# Mutating a nanobody against a CheX-like domain

The starting design was a nanobody (VHH) that sat with all three CDR loops against a chemotaxis phosphatase CheX-like domain-containing protein from a Halobacteriovoraceae bacterium. All structures and binding outcomes here were computed, not measured.

Target sequence: MSGELDTKKLKEEIRNVSLRRIKNHACEDSIVLEEANELEGDKSAVGQWLSLIFVASSAVKMSFKAYYYTTDANYFTSKALGLDSVDGVSKDQVDDFIKEFCNLVAGAIKESFELVGTKSLISLPLVTRGQDYVFFEVKETESNPEVLTDIWDLTLNDHTITCRIVFEIWDKEAMNKIDLLAFGAEDEDDGDIDFF

Starting nanobody: QVQLVESGGGLVQVGGSLRLSCVVSGSVSNLYLMGWYRQAPGKRREMVADINYRGTANYAGSVKGRFTISRDNAKKTSYLQMNNVKPEDTGVYYCRLSAMRNYWGQGTQVTVSS

Here is the predicted structure of the unmutated complex.
Amino acid sequence: MSGELDTKKLKEEIRNVSLRRIKNHACEDSIVLEEANELEGDKSAVGQWLSLIFVASSAVKMSFKAYYYTTDANYFTSKALGLDSVDGVSKDQVDDFIKEFCNLVAGAIKESFELVGTKSLISLPLVTRGQDYVFFEVKETESNPEVLTDIWDLTLNDHTITCRIVFEIWDKEAMNKIDLLAFGAEDEDDGDIDFF
Amino acid sequence: QVQLVESGGGLVQVGGSLRLSCVVSGSVSNLYLMGWYRQAPGKRREMVADINYRGTANYAGSVKGRFTISRDNAKKTSYLQMNNVKPEDTGVYYCRLSAMRNYWGQGTQVTVSS
């Protein structure tokens, strides 16, 4: 079984998807991926706000969360709008920016699952308070999934959005196929996956 | 409600050019990604190009240097300029809008003939 090896690579690819999407969405190539500062007791409070989105199939259940403070999100949003300052950035524009970021990341991950034949559903993105606890719940009649979690920062000039993912793997064979295929294929220059 | 209407498809000779347009109607946020996908018979839908709000474009490798995507934010319109078309460019071209959800047009047929 290669799940242990695949899980590290899967986490890295998901982080890279989030980086590529935020760079394009914020129109900023200088955004960097950093390790999150994991303080015990502070993980549920990594931001004032939380934007979340779910992807689910028979093989995997995933939640992607973007945590942010209003000041940081204003900065990213101002860059997406091509503004020289955060003046004039509205709450609605920030919400639209963050929700669309979540949709872009989850959509890319969903498309990678569907490349290996797993039909998936994607929720709409939702914004709530950063301290709200939201997750998939699994009852005792199901097999035990392997659960992967990760948390990382996307940073632009000292402004940060913190990303968190929870991945429940219900079908490891399907997961091994995903790791062997070009995860995030929509961005590959020669990665025309050739969907024959 | 949001609607996407493609136009500009049709028959084009190998080596020729064609320009597709997609107009967005309805209320959308200002921060949206526009794109074009295509589907040949018996194949799955594939990305051709996309373009962000400020005009940064990305292309599939098979169309780089031949196709150009652009957008007019005031008109809520994207354009796909297809130059030096090849038989493998034949298919139904779909406009895509990513604005907190994914919207798709009904598609426009492009047929490349020799």

Numbering runs sequentially along each chain, not by an antibody scheme. CDR1 lay against target Ala80, Leu81 and Phe97, CDR2 reached target Asn24, Cys27 and Lys79 to Gly82, and CDR3 met the target helix bearing Asp96, Lys99 and Glu100. Each trial mutated the baseline, the best nanobody up to that point, and was compared with it.

## Trial 1: Arg54Lys

Arg54 in CDR2 lay against target Cys27 and Gly82 and hydrogen-bonded to the backbone of target Lys79. Lysine left computed binding essentially unchanged, and the baseline stayed. The pose shifted and Lys54 kept only the Cys27 contact, suggesting that the backbone bond was dispensable here.

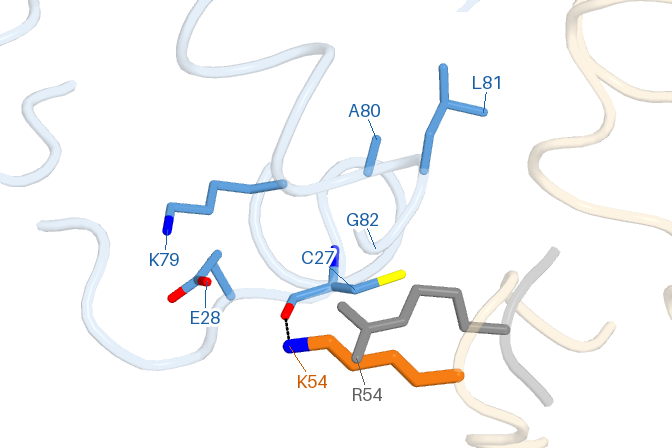
Arg54Lys near target Cys27 and Lys79 to Gly82, with the old side chain gray, the new one orange and target residues blue. The close-ups each come from a single predicted structure, whose polar contacts are dashed; the discussion ignores those that don't recur across predictions.

## Trial 2: Leu31Lys + Met100Thr

Leu31 rested on target Ala80, Leu81 and Phe97, while Met100 touched target Asp96 and Lys99 and bonded through its backbone to target Glu100. The pair was predicted to weaken binding greatly. No reliable pose emerged. A charge in a hydrophobic patch may have been costly, as may the shorter threonine.

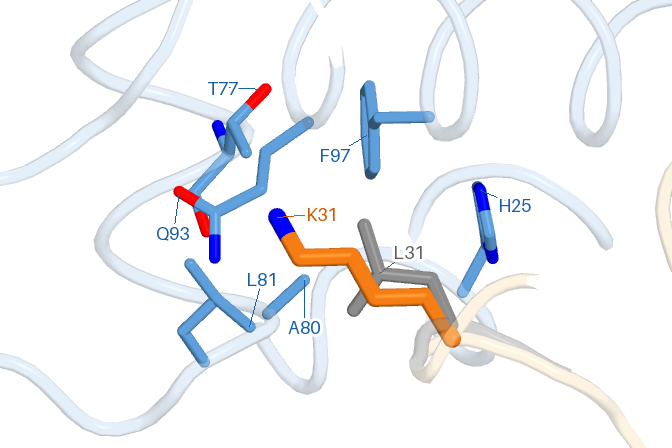
Leu31Lys overlaid on the baseline pose, near target Ala80, Leu81 and Phe97.

## Trial 3: Arg54Ser + Thr56Leu

Arg54 spanned target Cys27, Lys79 and Gly82, and Thr56 grazed target Asn24. Computed binding fell sharply. The nanobody could not be placed with confidence; possibly serine lacked the reach of arginine or lysine, or leucine suited its polar neighbor poorly.

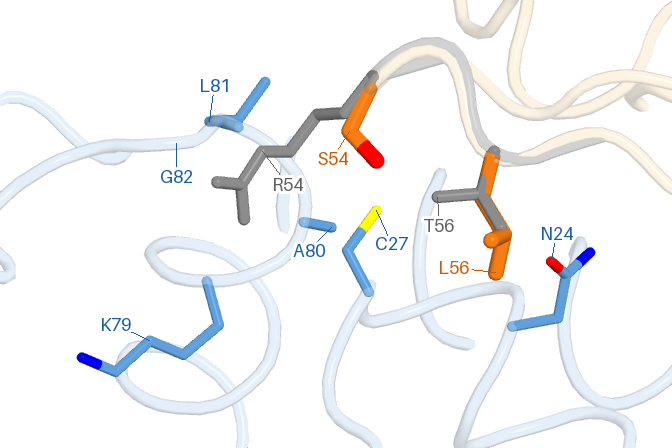
Arg54Ser + Thr56Leu overlaid on the baseline pose, near target Asn24, Cys27 and Lys79.

## Trial 4: Ser29Arg + Asn52Asp

Ser29 brushed target Asp96, and Asn52 touched target Cys27 and hydrogen-bonded to target Asn24. The predicted effect was strongly negative, with no dependable pose. Aspartate lacks asparagine's donor amide, which may have mattered, though arginine's bulk could also have interfered.

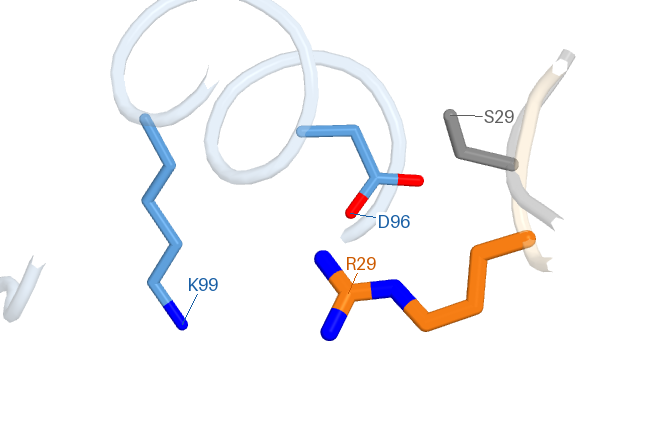
Ser29Arg overlaid on the baseline pose, near target Asp96 and Lys99.

## Trial 5: Arg54Glu + Arg96Phe + Ala99Pro

Arg54 bonded to the target Lys79 backbone, Arg96 had no stable contact, and Ala99 skimmed target Glu100. Computed binding dropped steeply, and the pose became uncertain. Removing positive charge and adding negative charge may have been unfavorable against this acidic target, and proline could have distorted CDR3.

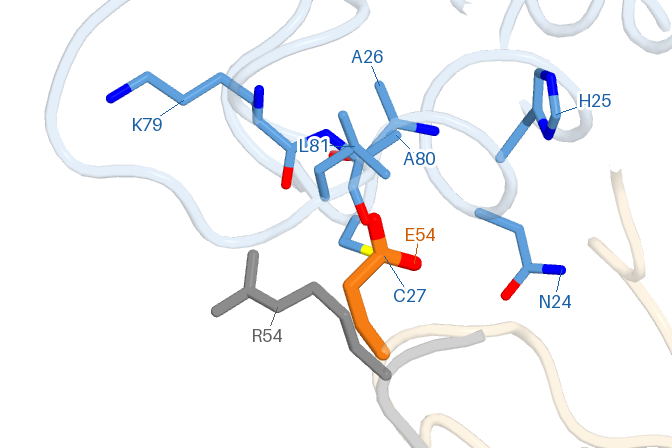
Arg54Glu overlaid on the baseline pose, near target Cys27, Lys79 and Leu81.

## Trial 6: Tyr53Leu

Tyr53 in CDR2 leaned on target Leu81. Leucine was predicted to strengthen binding, and this variant became the baseline. Leu53 only grazed target Ala80 and Leu81, but the pose shifted: nanobody Tyr32 gained a hydrogen bond to target Asp96 and contact with target Glu100, while nanobody Asn52 lost its bond to the target Asn24 side chain. The smaller residue probably let the loops settle differently.

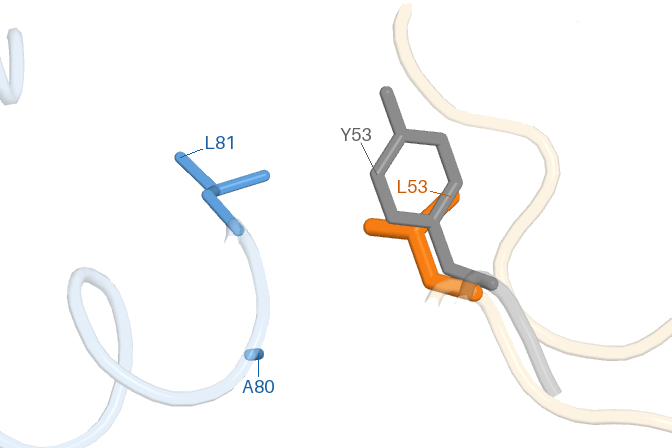
Tyr53Leu beside target Ala80 and Leu81.

## Trial 7: Tyr32Val

Tyr32 in CDR1 lay against target His25, Asp96 and Glu100, hydrogen-bonding to Asp96. This mutation alone sent computed binding far down and left no credible pose. Valine was presumably too small to fill the space occupied by the ring.

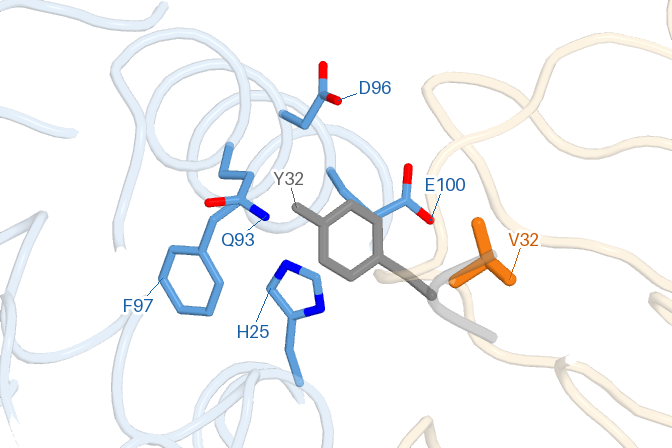
Tyr32Val among target His25, Asp96, Phe97 and Glu100.

## Trial 8: Leu33Trp + Met100His + Arg101Thr

Leu33 lightly touched target Asn24 and Leu104, Met100 lay along target Asp96 and Lys99, and Arg101 met target Leu124. The predicted effect was large and negative. Trp33 hydrogen-bonded to target His25 and His100 to target Asp96, but Thr101 held no contact. In the shifted pose, nanobody Tyr32 lost its Asp96 bond and Glu100 contact, which may have outweighed the gains.

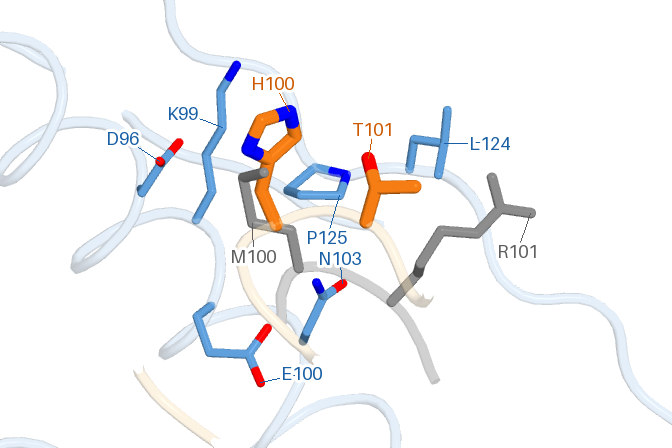
Met100His and Arg101Thr near target Asp96, Lys99, Asn103 and Leu124.

## Trial 9: Asn30Ile + Leu53Phe + Ala99Arg

All three old residues made glancing contacts: Asn30 with target Leu81 and Asp96, Leu53 with target Ala80 and Leu81, and Ala99 with target Glu100. Computed binding went down. Ile30 and Phe53 met Leu81, and Arg99 formed a salt bridge with Asp96. However, nanobody Tyr32 moved from Asp96 and Glu100 toward Ala80 and Leu81, a plausible cost.

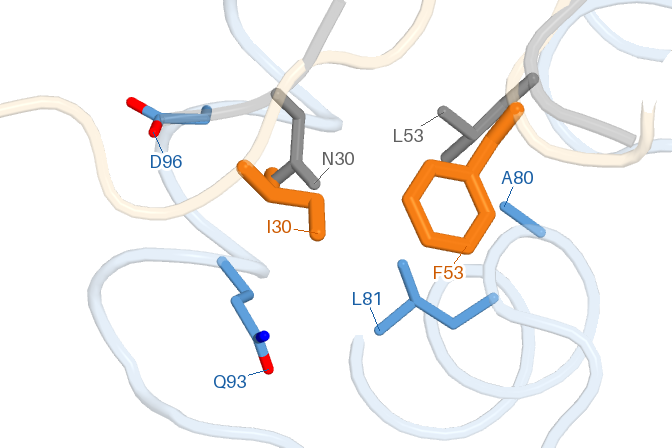
Asn30Ile and Leu53Phe near target Leu81, Gln93 and Asp96.

## Trial 10: Ser29Ala + Asn52Lys + Asn58Leu

Ser29 hydrogen-bonded to target Asp96, and Asn52 and Asn58 to target Asn24. The combination was predicted to weaken binding severely. No trustworthy pose was found, perhaps because every mutation removed a short hydrogen-bonding side chain.

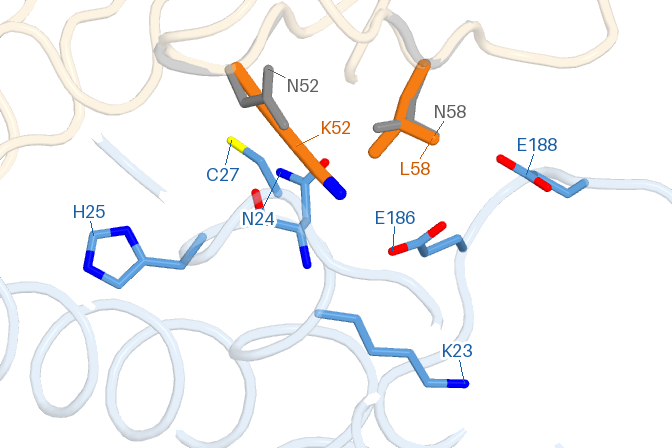
Asn52Lys and Asn58Leu overlaid on the baseline pose, around target Asn24.

## Trial 11: Tyr32Phe + Thr56Arg + Arg96Lys

Tyr32 touched target His25, Asp96 and Glu100, Thr56 grazed target Asn24, and Arg96 had no lasting contact. Computed binding went up, and all three mutations were carried forward. In a shifted pose, Phe32 gave up the Asp96 hydrogen bond but added contact with target Phe97. Arg56 bonded to Asn24, lay against target Cys27 and formed a salt bridge with target Asp29, while Lys96 remained unengaged. Arginine's reach and charge plausibly helped, though no mutation was isolated.

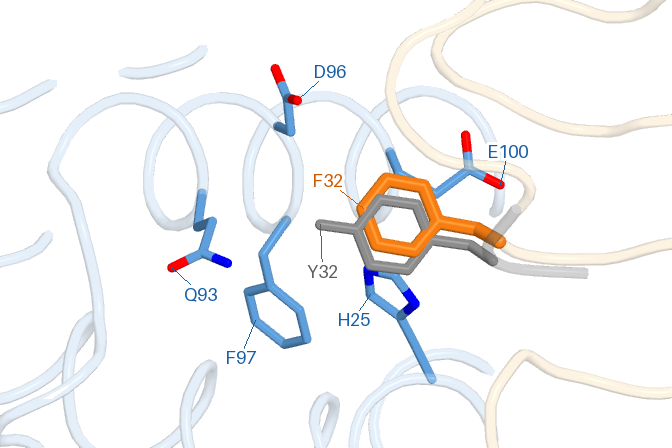
Tyr32Phe among target His25, Asp96, Phe97 and Glu100.

## Trial 12: Asp50His + Arg101Gly

Asp50 had no stable contact, and Arg101 rested on target Leu124. The predicted effect was positive, and the baseline took both mutations. The pose shifted, with His50 meeting target Ile193 and Phe196 and bonding to the target Asp194 backbone. Nanobody Leu33 and Tyr37 also engaged this C-terminal tail, and the Gly101 backbone bonded to target Asn103. Removing a negative charge may have let the acidic tail approach.

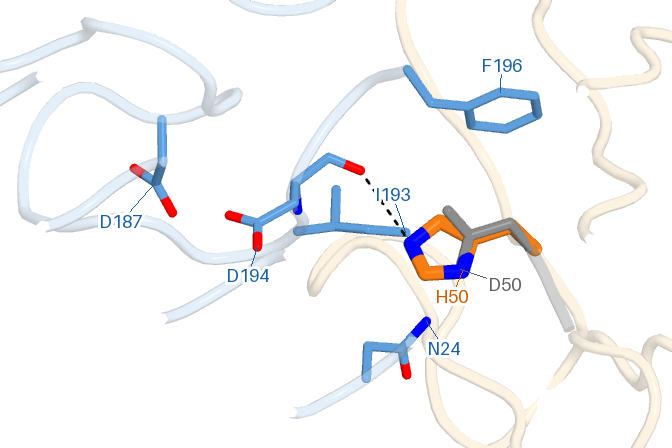
Asp50His beside target Ile193, Asp194 and Phe196.

## Trial 13: Arg54Val + Tyr59Gly + Asn102Lys

Arg54 now contacted target Cys27 and Lys79 to Gly82, Tyr59 brushed target Asp192 and Ile193, and Asn102 bonded to target Asn103. Computed binding fell a long way, and the placement was unreliable. Valine may have been too short, although either other mutation could have been responsible.

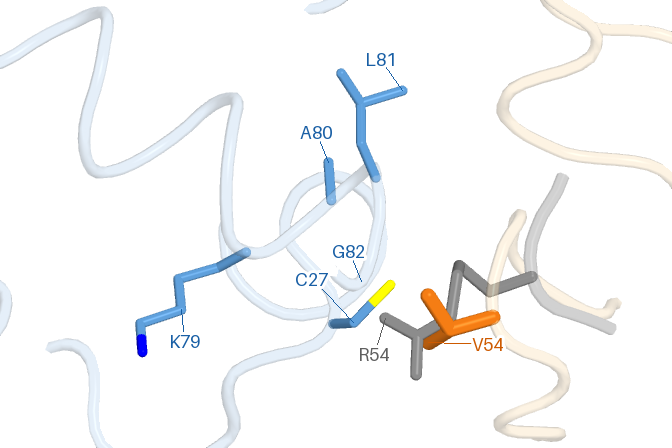
Arg54Val near target Cys27 and Lys79 to Gly82.

## Trial 14: Phe32Tyr + Met100Asn

Phe32 touched target His25, Asp96 and Glu100, and Met100 lay along target Asp96, Lys99 and Glu100. These mutations were predicted to weaken binding substantially. Both new residues hydrogen-bonded to Asp96, but nanobody Tyr37 lost target Phe195 and Phe196, and nanobody Met47 lost target Ile193. The added bonds apparently did not compensate for a looser tail.

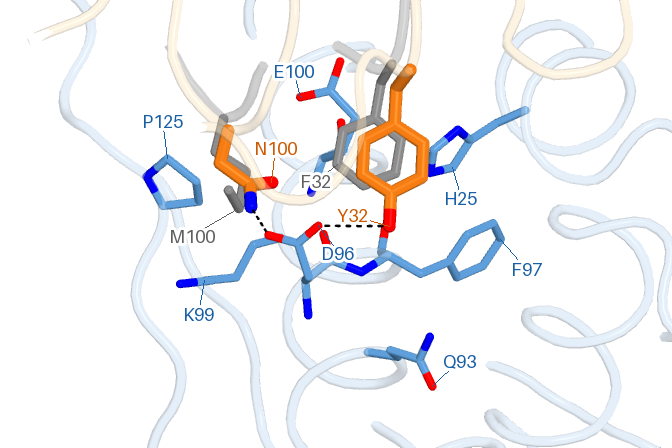
Phe32Tyr + Met100Asn near target His25, Asp96, Phe97 and Glu100.

## Trial 15: Leu33Met + Leu97Trp

Leu33 pressed against target Phe196, which Leu97 only skimmed. The predicted effect was heavily negative. Met33 instead met target His25 and Glu100, Trp97 found no stable partner, and nanobody Lys96 lost a bond to the Phe196 backbone. The pair probably disrupted the seat for that terminal residue.

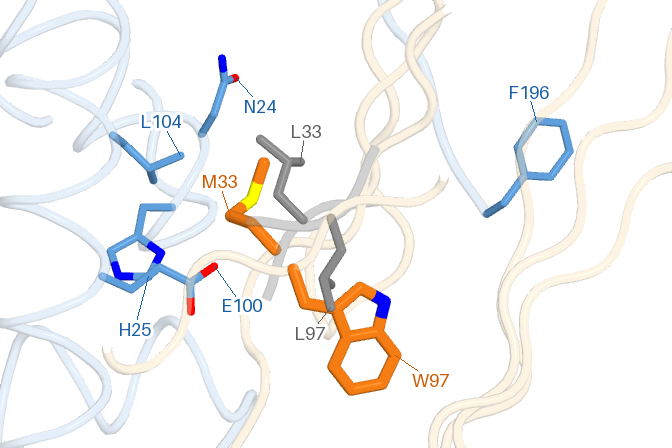
Leu33Met + Leu97Trp near target His25, Glu100 and Phe196.

## Trial 16: Arg56Tyr + Tyr59Ile

Arg56 engaged target Lys23, Asn24, Cys27 and Asp29, while Tyr59 lightly touched target Asp192 and Ile193. Computed binding went down markedly, without a well-defined pose. Tyrosine could not replace the Asp29 salt bridge, a likely contributor.

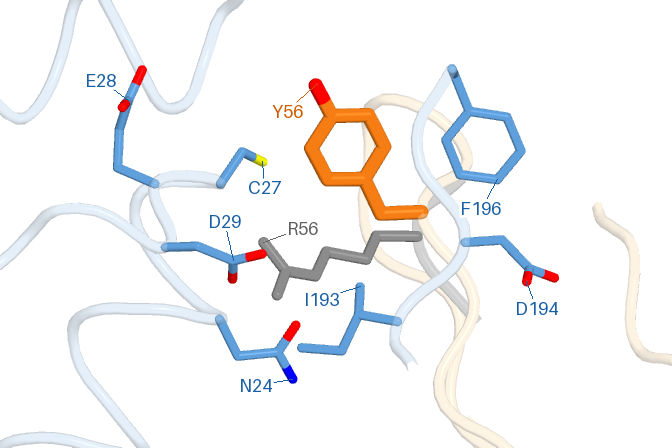
Arg56Tyr near target Asn24, Cys27 and Asp29.

## Trial 17: Arg56Gly

Arg56 hydrogen-bonded to target Asn24 and the target Lys23 backbone and paired with target Asp29. Glycine was predicted to weaken binding greatly, leaving the pose unresolved. This single mutation suggested that the baseline relied on the arginine, though glycine may also have loosened CDR2.

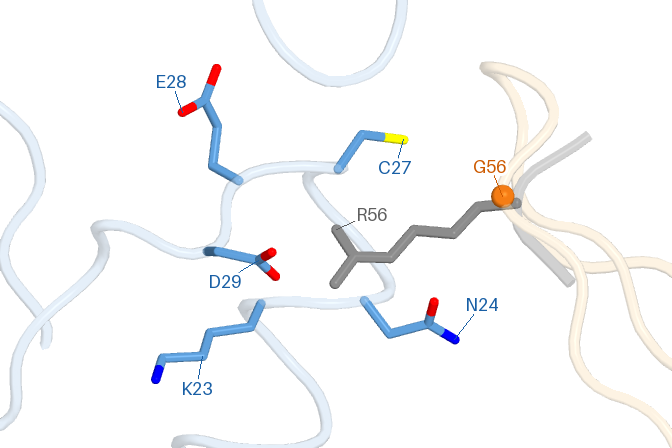
Arg56Gly near target Lys23, Asn24, Cys27 and Asp29.

## Trial 18: Phe32Tyr + Arg56Asn + Met100Phe

Phe32 and Met100 both touched target Asp96 and Glu100, and Arg56 bridged to target Asp29. The predicted effect was strongly negative, and no convincing pose resulted. Losing arginine's charge and reach might have sufficed, but the three mutations could not be separated.

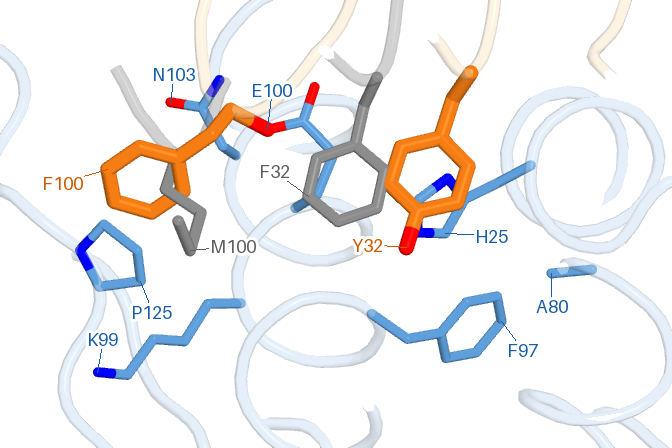
Phe32Tyr and Met100Phe near target His25, Phe97, Lys99 and Glu100.

## Final design: Tyr32Phe + Asp50His + Tyr53Leu + Thr56Arg + Arg96Lys + Arg101Gly

The best design came from trial 12. It was predicted to bind far more strongly than the start, with a confidently modelled interface.

Final nanobody: QVQLVESGGGLVQVGGSLRLSCVVSGSVSNLFLMGWYRQAPGKRREMVAHINLRGRANYAGSVKGRFTISRDNAKKTSYLQMNNVKPEDTGVYYCKLSAMGNYWGQGTQVTVSS

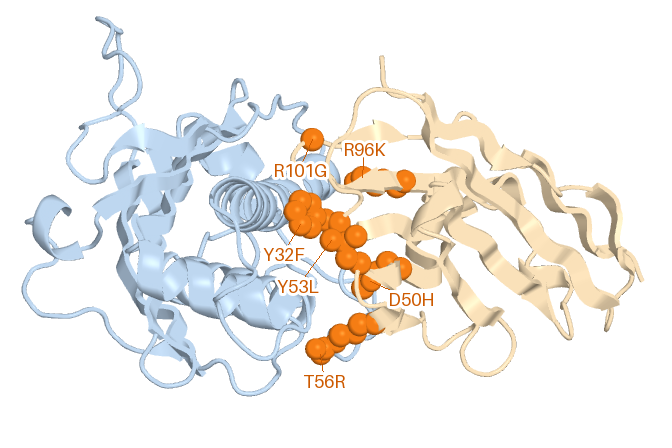
The final complex, with the target pale blue, the nanobody pale orange and the mutated side chains as orange spheres.

## What the predictions favored

Around target Asn24 and Asp29, the predictions favored arginine at nanobody position 56, supported by hydrogen-bonding asparagines at 52 and 58. Toward target Lys79 to Gly82, they favored a long, basic residue at 54 and leucine over tyrosine at 53.

Against target His25 and the Asp96 to Asn103 helix, they favored an aromatic ring at nanobody position 32, with Ser98, Gly101 and Asn102 supplying hydrogen bonds. Every variant replacing nanobody Met100 fared much worse, though each carried other mutations.

The target's tail, Ile193 to Phe196, was best accommodated by nonpolar contact from nanobody Leu33, Met47 and Tyr37, with His50, Lys96 and Tyr37 bonding to its backbone.

The predictions argued against shrinking position 32 or removing Arg56 and, less directly, against short or acidic residues at 54. New hydrogen bonds or salt bridges did not pay off in variants that also displaced the ring at 32 or loosened the target's tail.